User: The target is a polymer-forming cytoskeletal family protein: MSNNNEFLNITTNNVGEVKINGKSYFGRSVVVNGTSVTVDGNTVSGLEPNIKVEVLGSCESVNTTSGDVHIKEAAQQVKTMSGDVTCGNVFGNVSTMSGDVKCGDISGSVSTMSGDILNKG

The starting nanobody, numbered sequentially, is: QVQLVESGGGLVQPGGSLRLSCAASRSISSLDGVGWYRQAPGKERESVASHTITKGIEYADSVKGRFTISRDNAKNTVYLQMNSLKPEDTAVYYCTTWDGGTFEMSWGQGTQVTVSS

Predicted starting complex, target first:
């Protein structure tokens, strides 16, 4: 059993610019776990306490336990425990336990326990 | 997928106590978050208590000092101890979990708590 849970896992639609805590990288996959931050499987830093990711394009999936995520364009799936997410339209589902989500229209289902969902729809 | 079953609700007089249980279908020791929320008819949902790796234990102001969230990893069960119950606590209570390995939120069907003289 692995106890190294991922705190954040983002897959973009296209290789492009992603910013992690203000530093720019190029890639499609951003993974943060208990030991490292990686882009396309390459470690770009060790453990960081407050992860903020900005994707300057659209995303296939956004998964965050605690890191905040800003997606400039659309997303397919958004899942957050306590991290805040902003993006454009969501073509799939949004689920949040306590993180806030600001987005455009949501085509799929919405599940929230206490997180606020602010969508233009 | 974590399946959750809430139990322990019922009818109780003001000032009474209840303990809610939430049985999980798998080990809860790997979960990044557990919590309880409630909804009364005609009212918005309200987060009651949570225990997450990001913020620790948090309570709604309306229940602070009266309710206690806890868990027993050996029994795969999350608890909500509710003391000094008031009619305003009447609601359906739901437990929630977050699995950090799969990024999945789960919640059950709820258990009714009614506080009435």
């Amino acid at each position: 059993m692995s106890n190294n849970n991922e705190f954040l896992n983002i897959t973009t639609n296209n290789v492009g610019e992603v910013k992690i805590n203000g530093k720019s990288y190029f890639g499609r996959s951003v993974v943060v776990n208990g030991t490292s931050v990686t882009v396309d499987g390459n470690t770009v830093s060790g453990l960081e306490p407050n992860i903020k990711v900005e994707v300057l394009g659209s995303c296939e999936s956004v998964n965050t336990t605690s890191g905040d995520v800003h997606i400039k364009e659309a997303a397919q799936q958004v899942k957050t425990m306590s991290g805040d997410v902003t993006c454009g339209n969501v073509f799939g589902n949004v689920s949040t336990m306590s993180g806030d989500v600001k987005c455009g229209d949501i085509s799929g289902s919405v599940s929230t326990m206490s997180g606020d969902i602010l969508n233009k729809g | 997928q974590v399946q959750l079953v809430e139990s322990g609700g019922g009818l109780v007089q003001p000032g009474g106590s209840l303990r809610l249980s939430c049985a999980a279908s798998r080990s809860i020791s790997s979960l990044d978050g557990v919590g309880w929320y409630r909804q009364a008819p005609g009212k918005e949902r309200e987060s009651v208590a949570s225990h997450t790796i990001t913020k620790g234990i948090e309570y709604a102001d309306s229940v602070k000092g009266r309710f206690t969230i806890s868990r027993d990893n050996a029994k795969n069960t999350v608890y909500l101890q509710m003391n000094s119950l008031k009619p305003e606590d009447t609601a359906v209570y739901y437990c929630t979990t977050w699995d950090g390995g799969t990024f999945e939120m789960s919640w059950g069907q709820g258990t009714q708590v009614t506080v009435s003289s």

All structures and binding effects here come from computation rather than measurement.

What does Trp98Tyr + Phe103Val + Glu104Trp do in the nanobody's CDR3?

Advisor: Trp98 lies against target Lys79, Thr80, Met81 and Met97 and hydrogen-bonds to Thr65. Phe103 covers target Glu6 through Asn9, Asn63, Thr64 and Lys79, and Glu104 forms a salt bridge with that lysine. The variant ranks far lower than the start, and no reliable pose emerges. Two large rings and a charge pair change together, so the cause is unresolved.

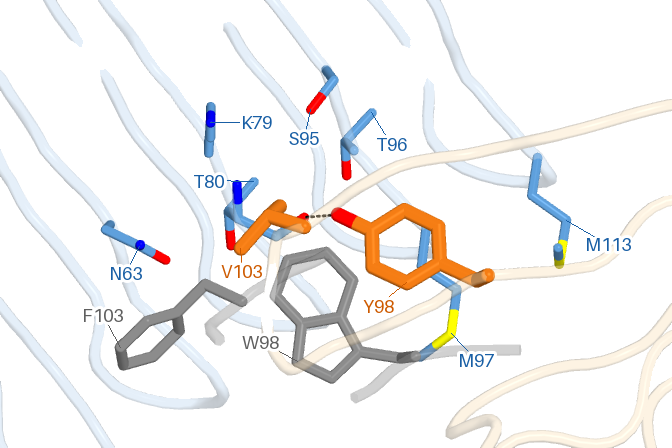
Phe103Val and Trp98Tyr near target Asn63, Lys79 and Met97, with old side chains gray, new ones orange and target residues blue. In every panel, a dashed line is a polar contact in that particular model; the discussion ignores those that don't recur across predictions.

User: What about Leu31Ser + Thr54Lys + Gly100Ser?

Advisor: Leu31 in CDR1 has no consistent partner, and Gly100 in CDR3 only grazes the target. Thr54 in CDR2 touches target Ser66 and Met81 and hydrogen-bonds to Ser82. The set is predicted to stabilize the complex and becomes the incumbent. In a shifted pose, Lys54 forms a salt bridge with target Asp68, while both serines make only glancing contact. The charge pair may explain the gain, though it is not isolated here.

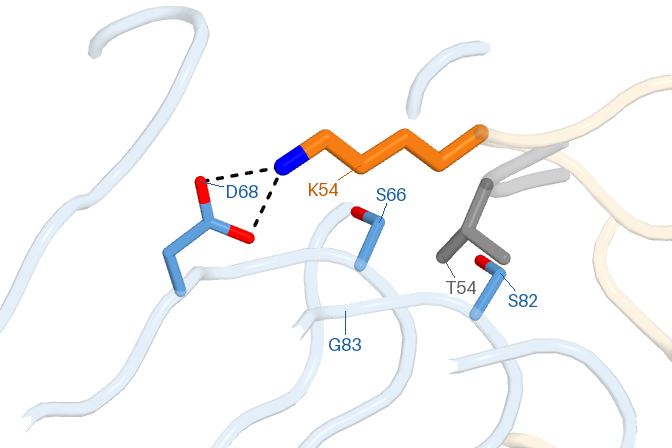
Thr54Lys near target Ser66, Asp68 and Ser82, with the old binder laid onto the new pose.

User: And Thr52Ile + Ser100Tyr?

Advisor: Thr52 in CDR2 sits against target Met81, Ser82, Met97 and Ser98, hydrogen-bonding to the last, while Ser100 brushes Phe7 and Thr65. This pair is computed to be unfavorable. Tyr100 presses against those same two residues, but Ile52 keeps only Met81, and Lys54 loses its salt bridge. Removing a hydroxyl beside the target's serines plausibly contributes.

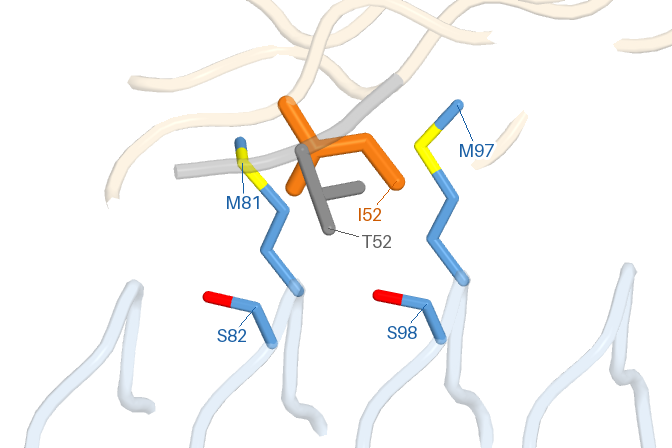
Thr52Ile beside target Met81, Ser82, Met97 and Ser98.

User: How does Val34Trp fare?

Advisor: Val34 in CDR1 is at the edge of contact with target Met97. The variant ranks about level, so the incumbent stays. Lys54 gains a salt bridge to target Asp84, but the tryptophan itself still only skims Met97, suggesting that its bulk adds little to the interface.

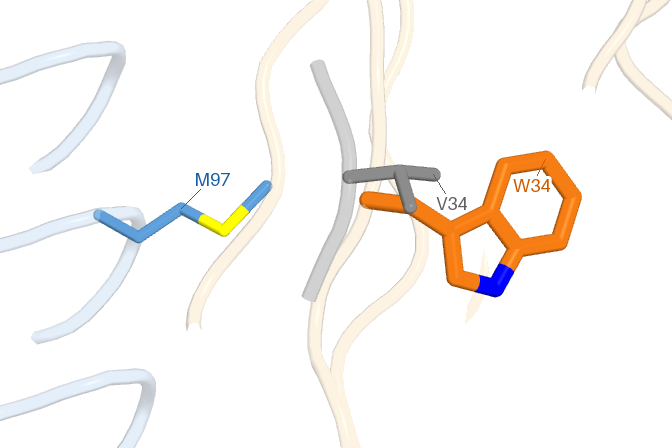
Val34Trp near target Met97.

User: What happens with Lys54Thr + Trp98Ile?

Advisor: Lys54 pairs with target Asp68, and Trp98 spans target Lys79 through Met81 and Ser95 through Met97. The variant is much less likely to bind, by the model, and has no dependable pose. Losing the charge, the broad ring or both could be responsible.

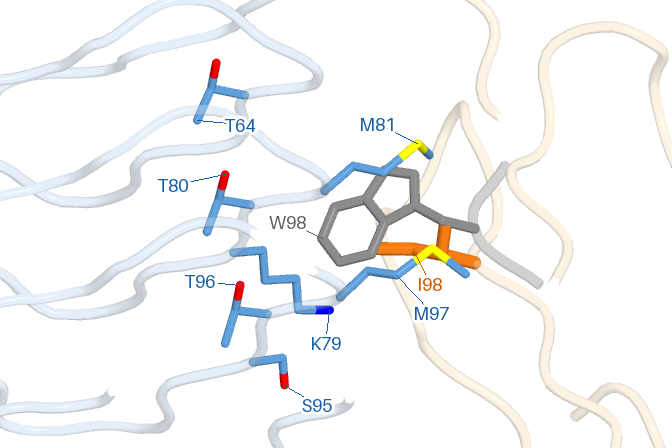
Trp98Ile near target Thr80, Met81 and Met97.

User: And Ser100Met + Phe103Arg?

Advisor: Ser100 is peripheral, whereas Phe103 covers target Phe7 through Asn9 and Asn63 through Thr65. These mutations are predicted to destabilize the complex. The pose moves, and Met100 reaches target Met81. Arg103 hydrogen-bonds to Thr65 but packs only against Phe7, so a flexible, charged chain seems a poor substitute for the ring.

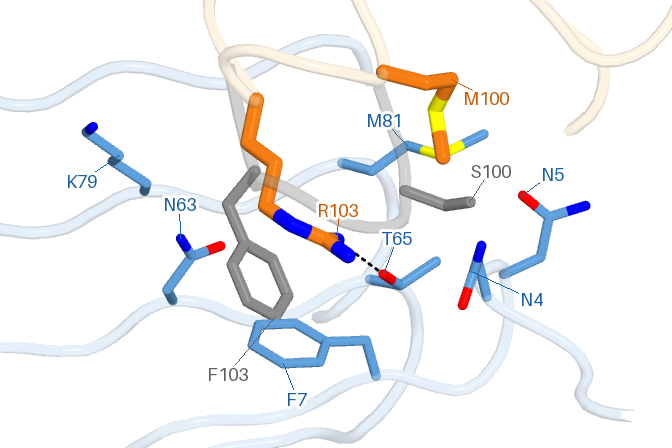
Phe103Arg and Ser100Met near target Phe7, Thr65 and Met81.

User: What of Ser31Asn + Lys55Ser + Ser100Met?

Advisor: Both serines touch the target lightly, while Lys55 in CDR2 forms salt bridges with target Asp84 and Asp100. The combination ranks lower. Asn31 meets target Phe7, Met100 lies along Asn4 through Phe7, and Ser55 hydrogen-bonds to Ser98. These contacts probably fail to repay the lost charge pairs.

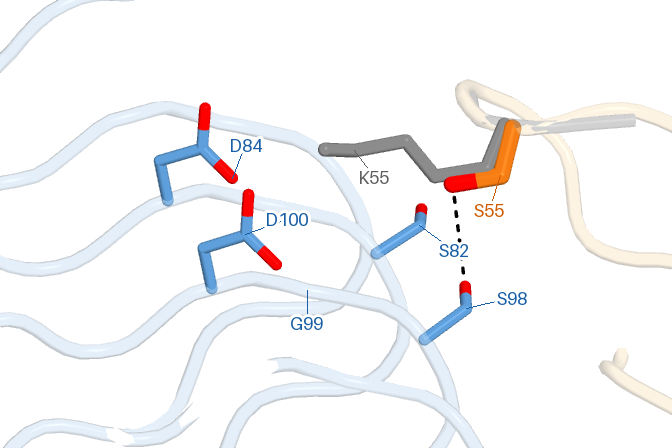
Lys55Ser near target Asp84, Ser98 and Asp100.

User: What does Gly33Tyr + Phe103Gly do?

Advisor: Gly33 in CDR1 grazes target Met81 and Met97, and Phe103 rests on the patch around Phe7 and Asn63. The result is computed to be strongly unfavorable, with no trustworthy pose. Removing the ring may empty that patch, while tyrosine may crowd the methionines.

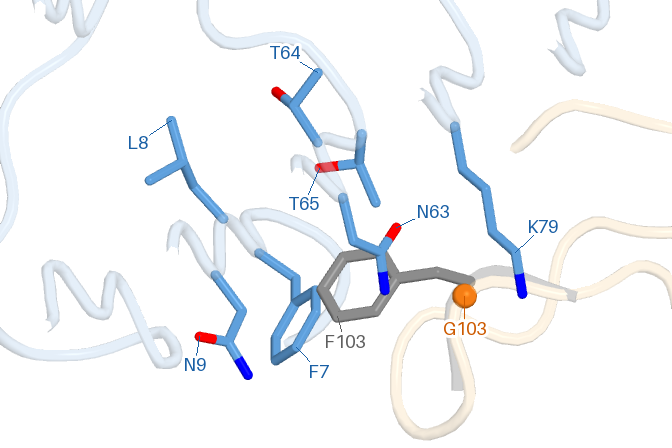
Phe103Gly near target Phe7, Leu8, Asn63 and Thr64.

User: How about Val34Ile + Thr96Val?

Advisor: Val34 skims target Met97, and Thr96 in CDR3 touches Met113. This variant is more likely to bind, by the model, and becomes the incumbent. Ile34 remains marginal, while Val96 contacts both methionines. Replacing a hydroxyl with a methyl plausibly suits these nonpolar neighbors, although either mutation could contribute.

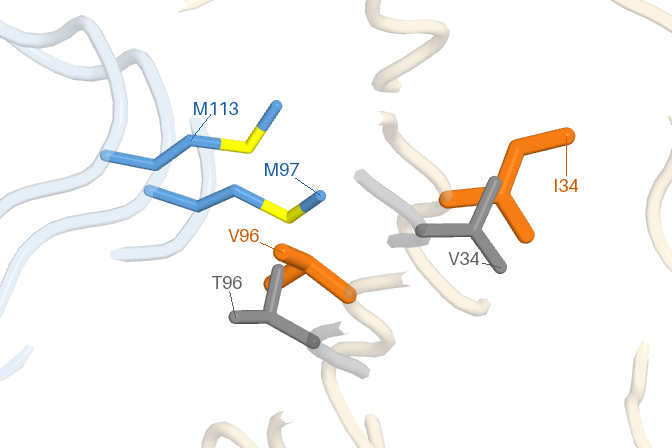
Thr96Val and Val34Ile near target Met97 and Met113.

User: And Asp32Tyr + Ile34Leu + Val96Thr?

Advisor: Asp32 in CDR1 brushes target Met81, Ile34 brushes Met97, and Val96 lies against Met97 and Met113. The trio ranks lower than the incumbent. Tyr32 gains packing with target Asn5 and Met81, and Leu34 stays marginal. Thr96 loses Met97, which fits a preference for valine without proving it.

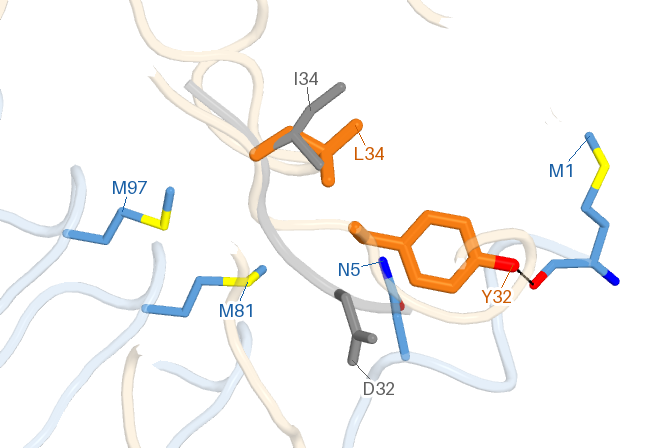
Asp32Tyr and Ile34Leu near target Asn5, Met81 and Met97.

User: What comes of Thr52Asn + Lys55Ser + Trp98Thr?

Advisor: Thr52 hydrogen-bonds to target Ser98, Lys55 pairs with Asp84 and Asp100, and Trp98 lies across Met81 and Met97. The set is predicted to destabilize the complex greatly, and no convincing pose is found. With three well-connected residues altered, the blame cannot be divided.

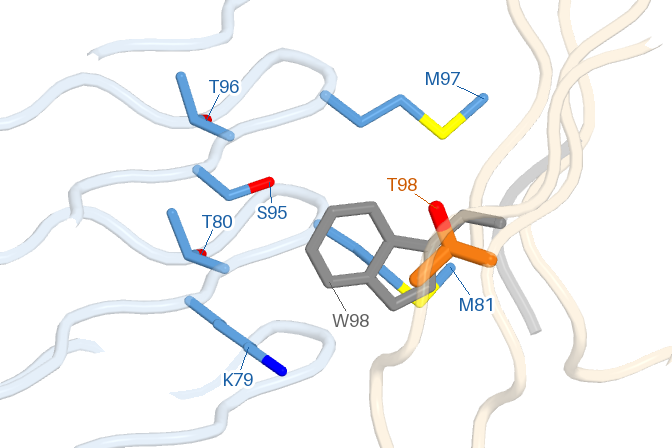
Trp98Thr near target Thr80, Met81 and Met97.

User: What about Gly35Tyr?

Advisor: Gly35 in CDR1 makes faint contact with target Met97 and Met113. The mutation is computed to be highly unfavorable. Tyr35 touches target Met81 and Met97 and hydrogen-bonds to Ser98, but the nanobody's Ser47 loses Met113 and Ser114, and its Thr52 loses Met97. The ring probably displaces neighbors that already fit.

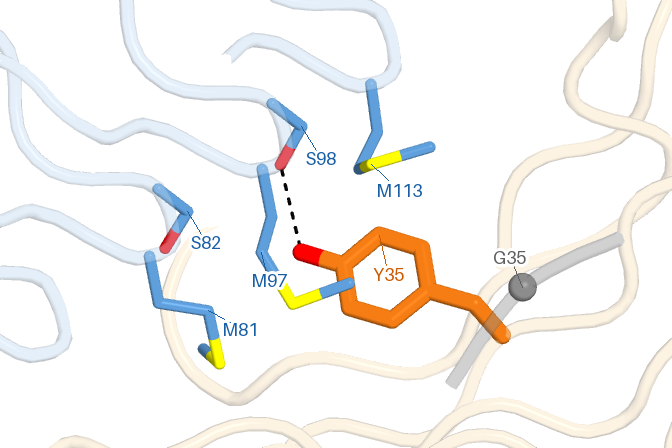
Gly35Tyr among target Met81, Met97, Ser98 and Met113.

User: And Phe103Leu?

Advisor: Phe103 contacts target Phe7, Leu8, Asn9, Asn63 and Thr64. Leucine ranks far lower. It retains only Phe7 and Asn63, and neighboring Glu104 loses its salt bridge to target Lys79. Hydrophobicity alone appears insufficient where a flat ring can cover more surface.

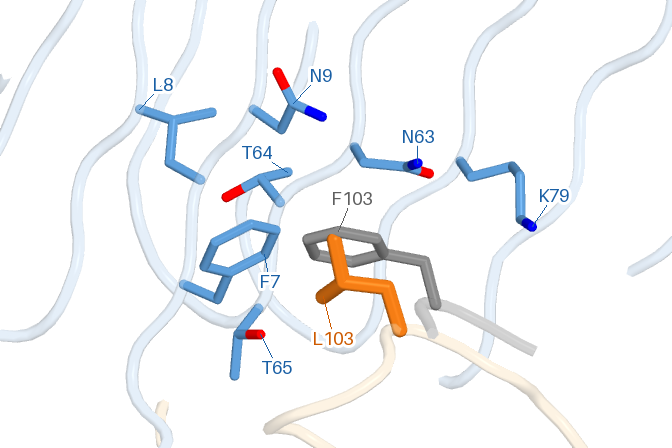
Phe103Leu near target Phe7, Leu8, Asn63 and Lys79.

User: How does Ser31Ile + Lys54Tyr + Phe103His fare?

Advisor: Ser31 now hydrogen-bonds to the backbone of target Asn5. Lys54 pairs with target Asp68, despite the nearby positive charge of target Lys52, and Phe103 covers its usual patch. By the model, this variant is far less likely to bind. Ile31 has no lasting contact, Tyr54 keeps only Ser66, and His103 only Phe7 and Asn63. The smaller, more polar ring may share leucine's shortcoming, but all three positions lose contacts.

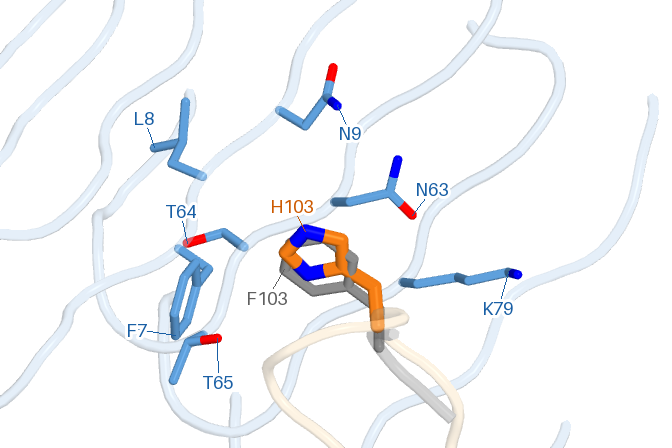
Phe103His near target Phe7, Leu8 and Asn63.

User: What does Ser30Asn + Lys54Met + Ser100Tyr do?

Advisor: Ser30 in CDR1 has no regular partner, Lys54 engages target Ser66, Asp68 and Ser82, and Ser100 touches Phe7. A large destabilization of the complex is predicted. Asn30 remains unengaged, and Tyr100 adds contacts, including a hydrogen bond to the backbone of target Asn5. Met54 hardly reaches the target, suggesting that length cannot replace lysine's charge.

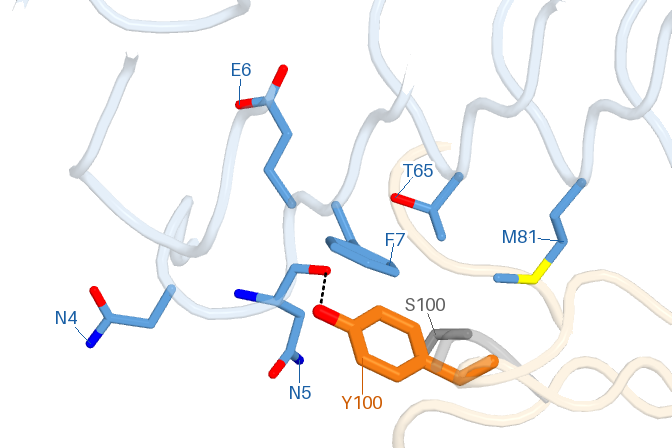
Ser100Tyr near target Asn5, Phe7 and Thr65.

User: And Lys54Tyr + Val96Met + Met105Tyr?

Advisor: Lys54 pairs with target Asp68, Val96 meets Met97 and Met113, and Met105 in CDR3 lies on target Thr96, Met97 and Ser111. The variant ranks far below the incumbent. Tyr54 sits by target Phe7 and Pro49 instead, and Met96 keeps both methionines. Tyr105 hydrogen-bonds to Ser111 and touches Met113 but leaves Met97. The missing salt bridge and added bulk may both hurt.

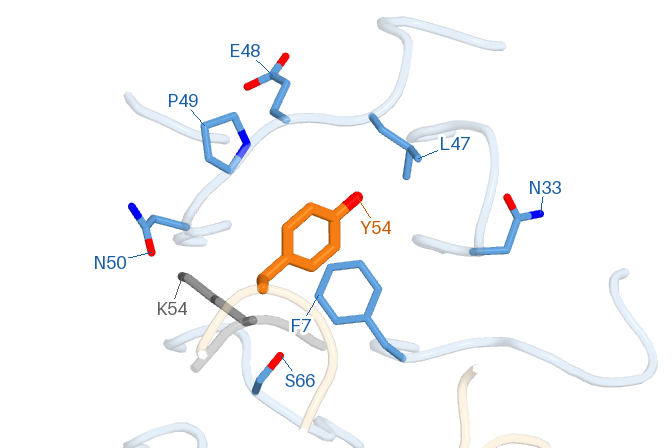
Lys54Tyr near target Phe7, Pro49 and Ser66, with the old binder laid onto the new pose.

User: What about Lys54Thr alone?

Advisor: Besides pairing with target Asp68, Lys54 touches Ser66 and hydrogen-bonds through its backbone to Ser82. The reversion is computed to be unfavorable. Thr54 keeps that backbone bond and adds another hydrogen bond to Ser82, but loses Asp68 and Ser66. This isolates a benefit of lysine, probably from its charge and reach.

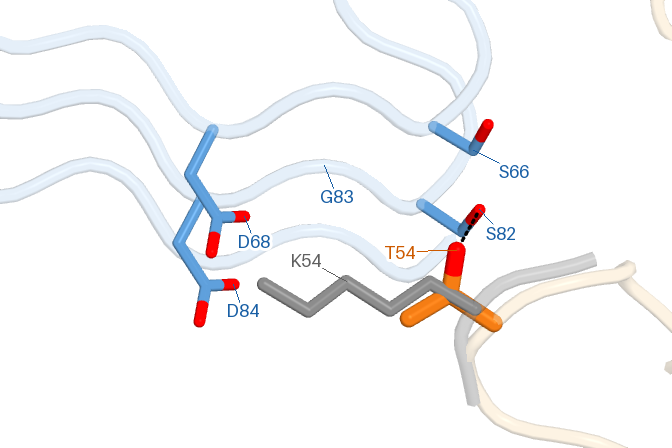
Lys54Thr near target Ser66, Asp68 and Ser82.

User: And Trp98Phe?

Advisor: Trp98 stretches over target Lys79 through Met81 and Ser95 through Met97. Phenylalanine is predicted to stabilize the complex, making this the incumbent. Phe98 touches only Thr80, Met81 and Met97, while the nanobody's Phe103 gains target Lys79, and target Asp84 switches from Lys55 to Lys54. The compact, nonpolar ring may fit the methionines better and leave room for Phe103.

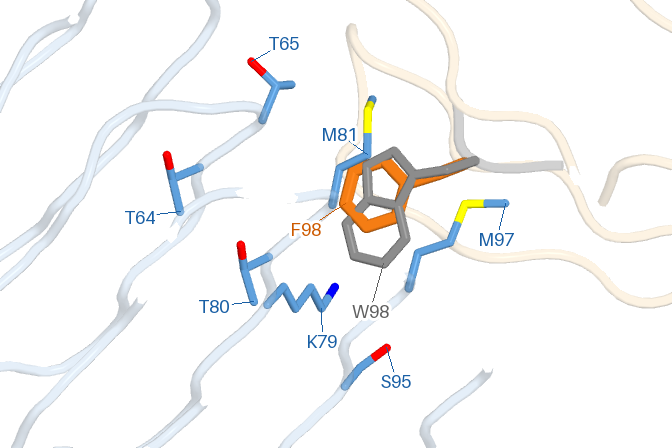
Trp98Phe near target Thr80, Met81 and Met97.

User: What does Phe103Trp do?

Advisor: Phe103 now covers target Phe7 through Asn9, Asn63 through Thr65, and Lys79. The variant ranks lower. Trp103 keeps most of these, trading Asn9 for Glu6, but the nanobody's Ser31 loses its hydrogen bond to target Asn5 and its Ser100 loses Phe7. The larger ring may unsettle those neighbors.

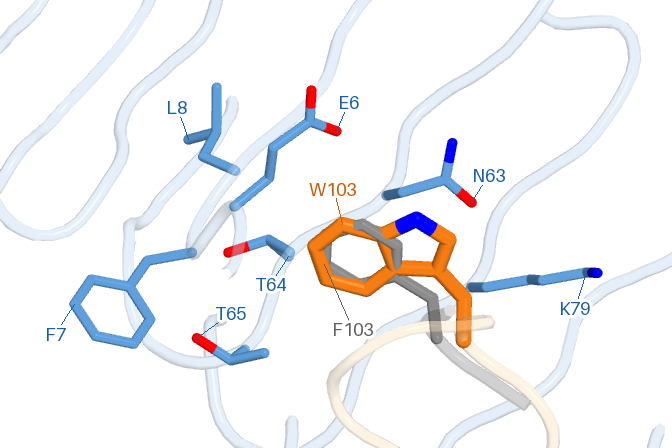
Phe103Trp near target Glu6, Phe7, Asn63 and Lys79.

User: Which design is best overall, and what does this target want?

Advisor: The best carries Leu31Ser + Val34Ile + Thr54Lys + Thr96Val + Trp98Phe + Gly100Ser. It ranks far higher than the start, with a confidently predicted interface: QVQLVESGGGLVQPGGSLRLSCAASRSISSSDGIGWYRQAPGKERESVASHTIKKGIEYADSVKGRFTISRDNAKNTVYLQMNSLKPEDTAVYYCVTFDSGTFEMSWGQGTQVTVSS

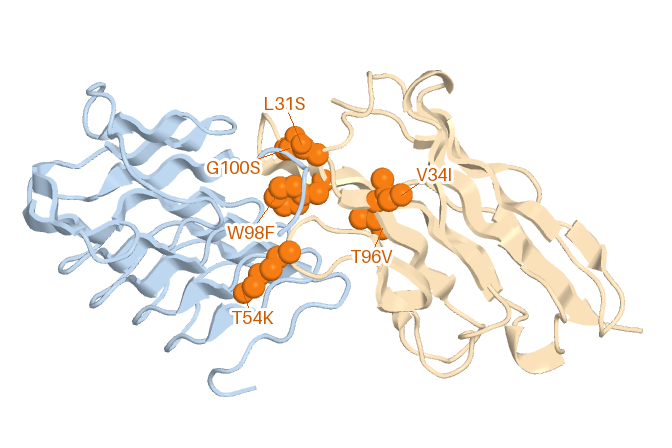
The final complex, with the target pale blue, the binder pale orange and side chains that differ from the start as orange spheres.

The predictions favor compact nonpolar side chains against the target's methionines: Phe98 on Met81 and Met97, and Val96 on Met97 and Met113, supported by Met105 and framework Ser47 and Trp107. At nanobody position 103 they favor phenylalanine, over both leucine and tryptophan, to cover the strands around target Phe7 and Asn63.

Around that core, they favor complementary charges and small polar groups. Lys54 meets target Asp68 and Asp84, Lys55 meets Asp100, Glu104 meets Lys79, and Thr52 hydrogen-bonds to Ser98. Single mutations support the choices at 54, 98 and 103, while the others rest on combinations or contacts.

The predictions argue against a bulky ring at 35, an uncharged residue at 54 and, less certainly, a non-aromatic one at 98. Extra bulk at 34 or 100 brings no evident gain, and new contacts seem to be worth little when they cost the existing packing and charge pairs.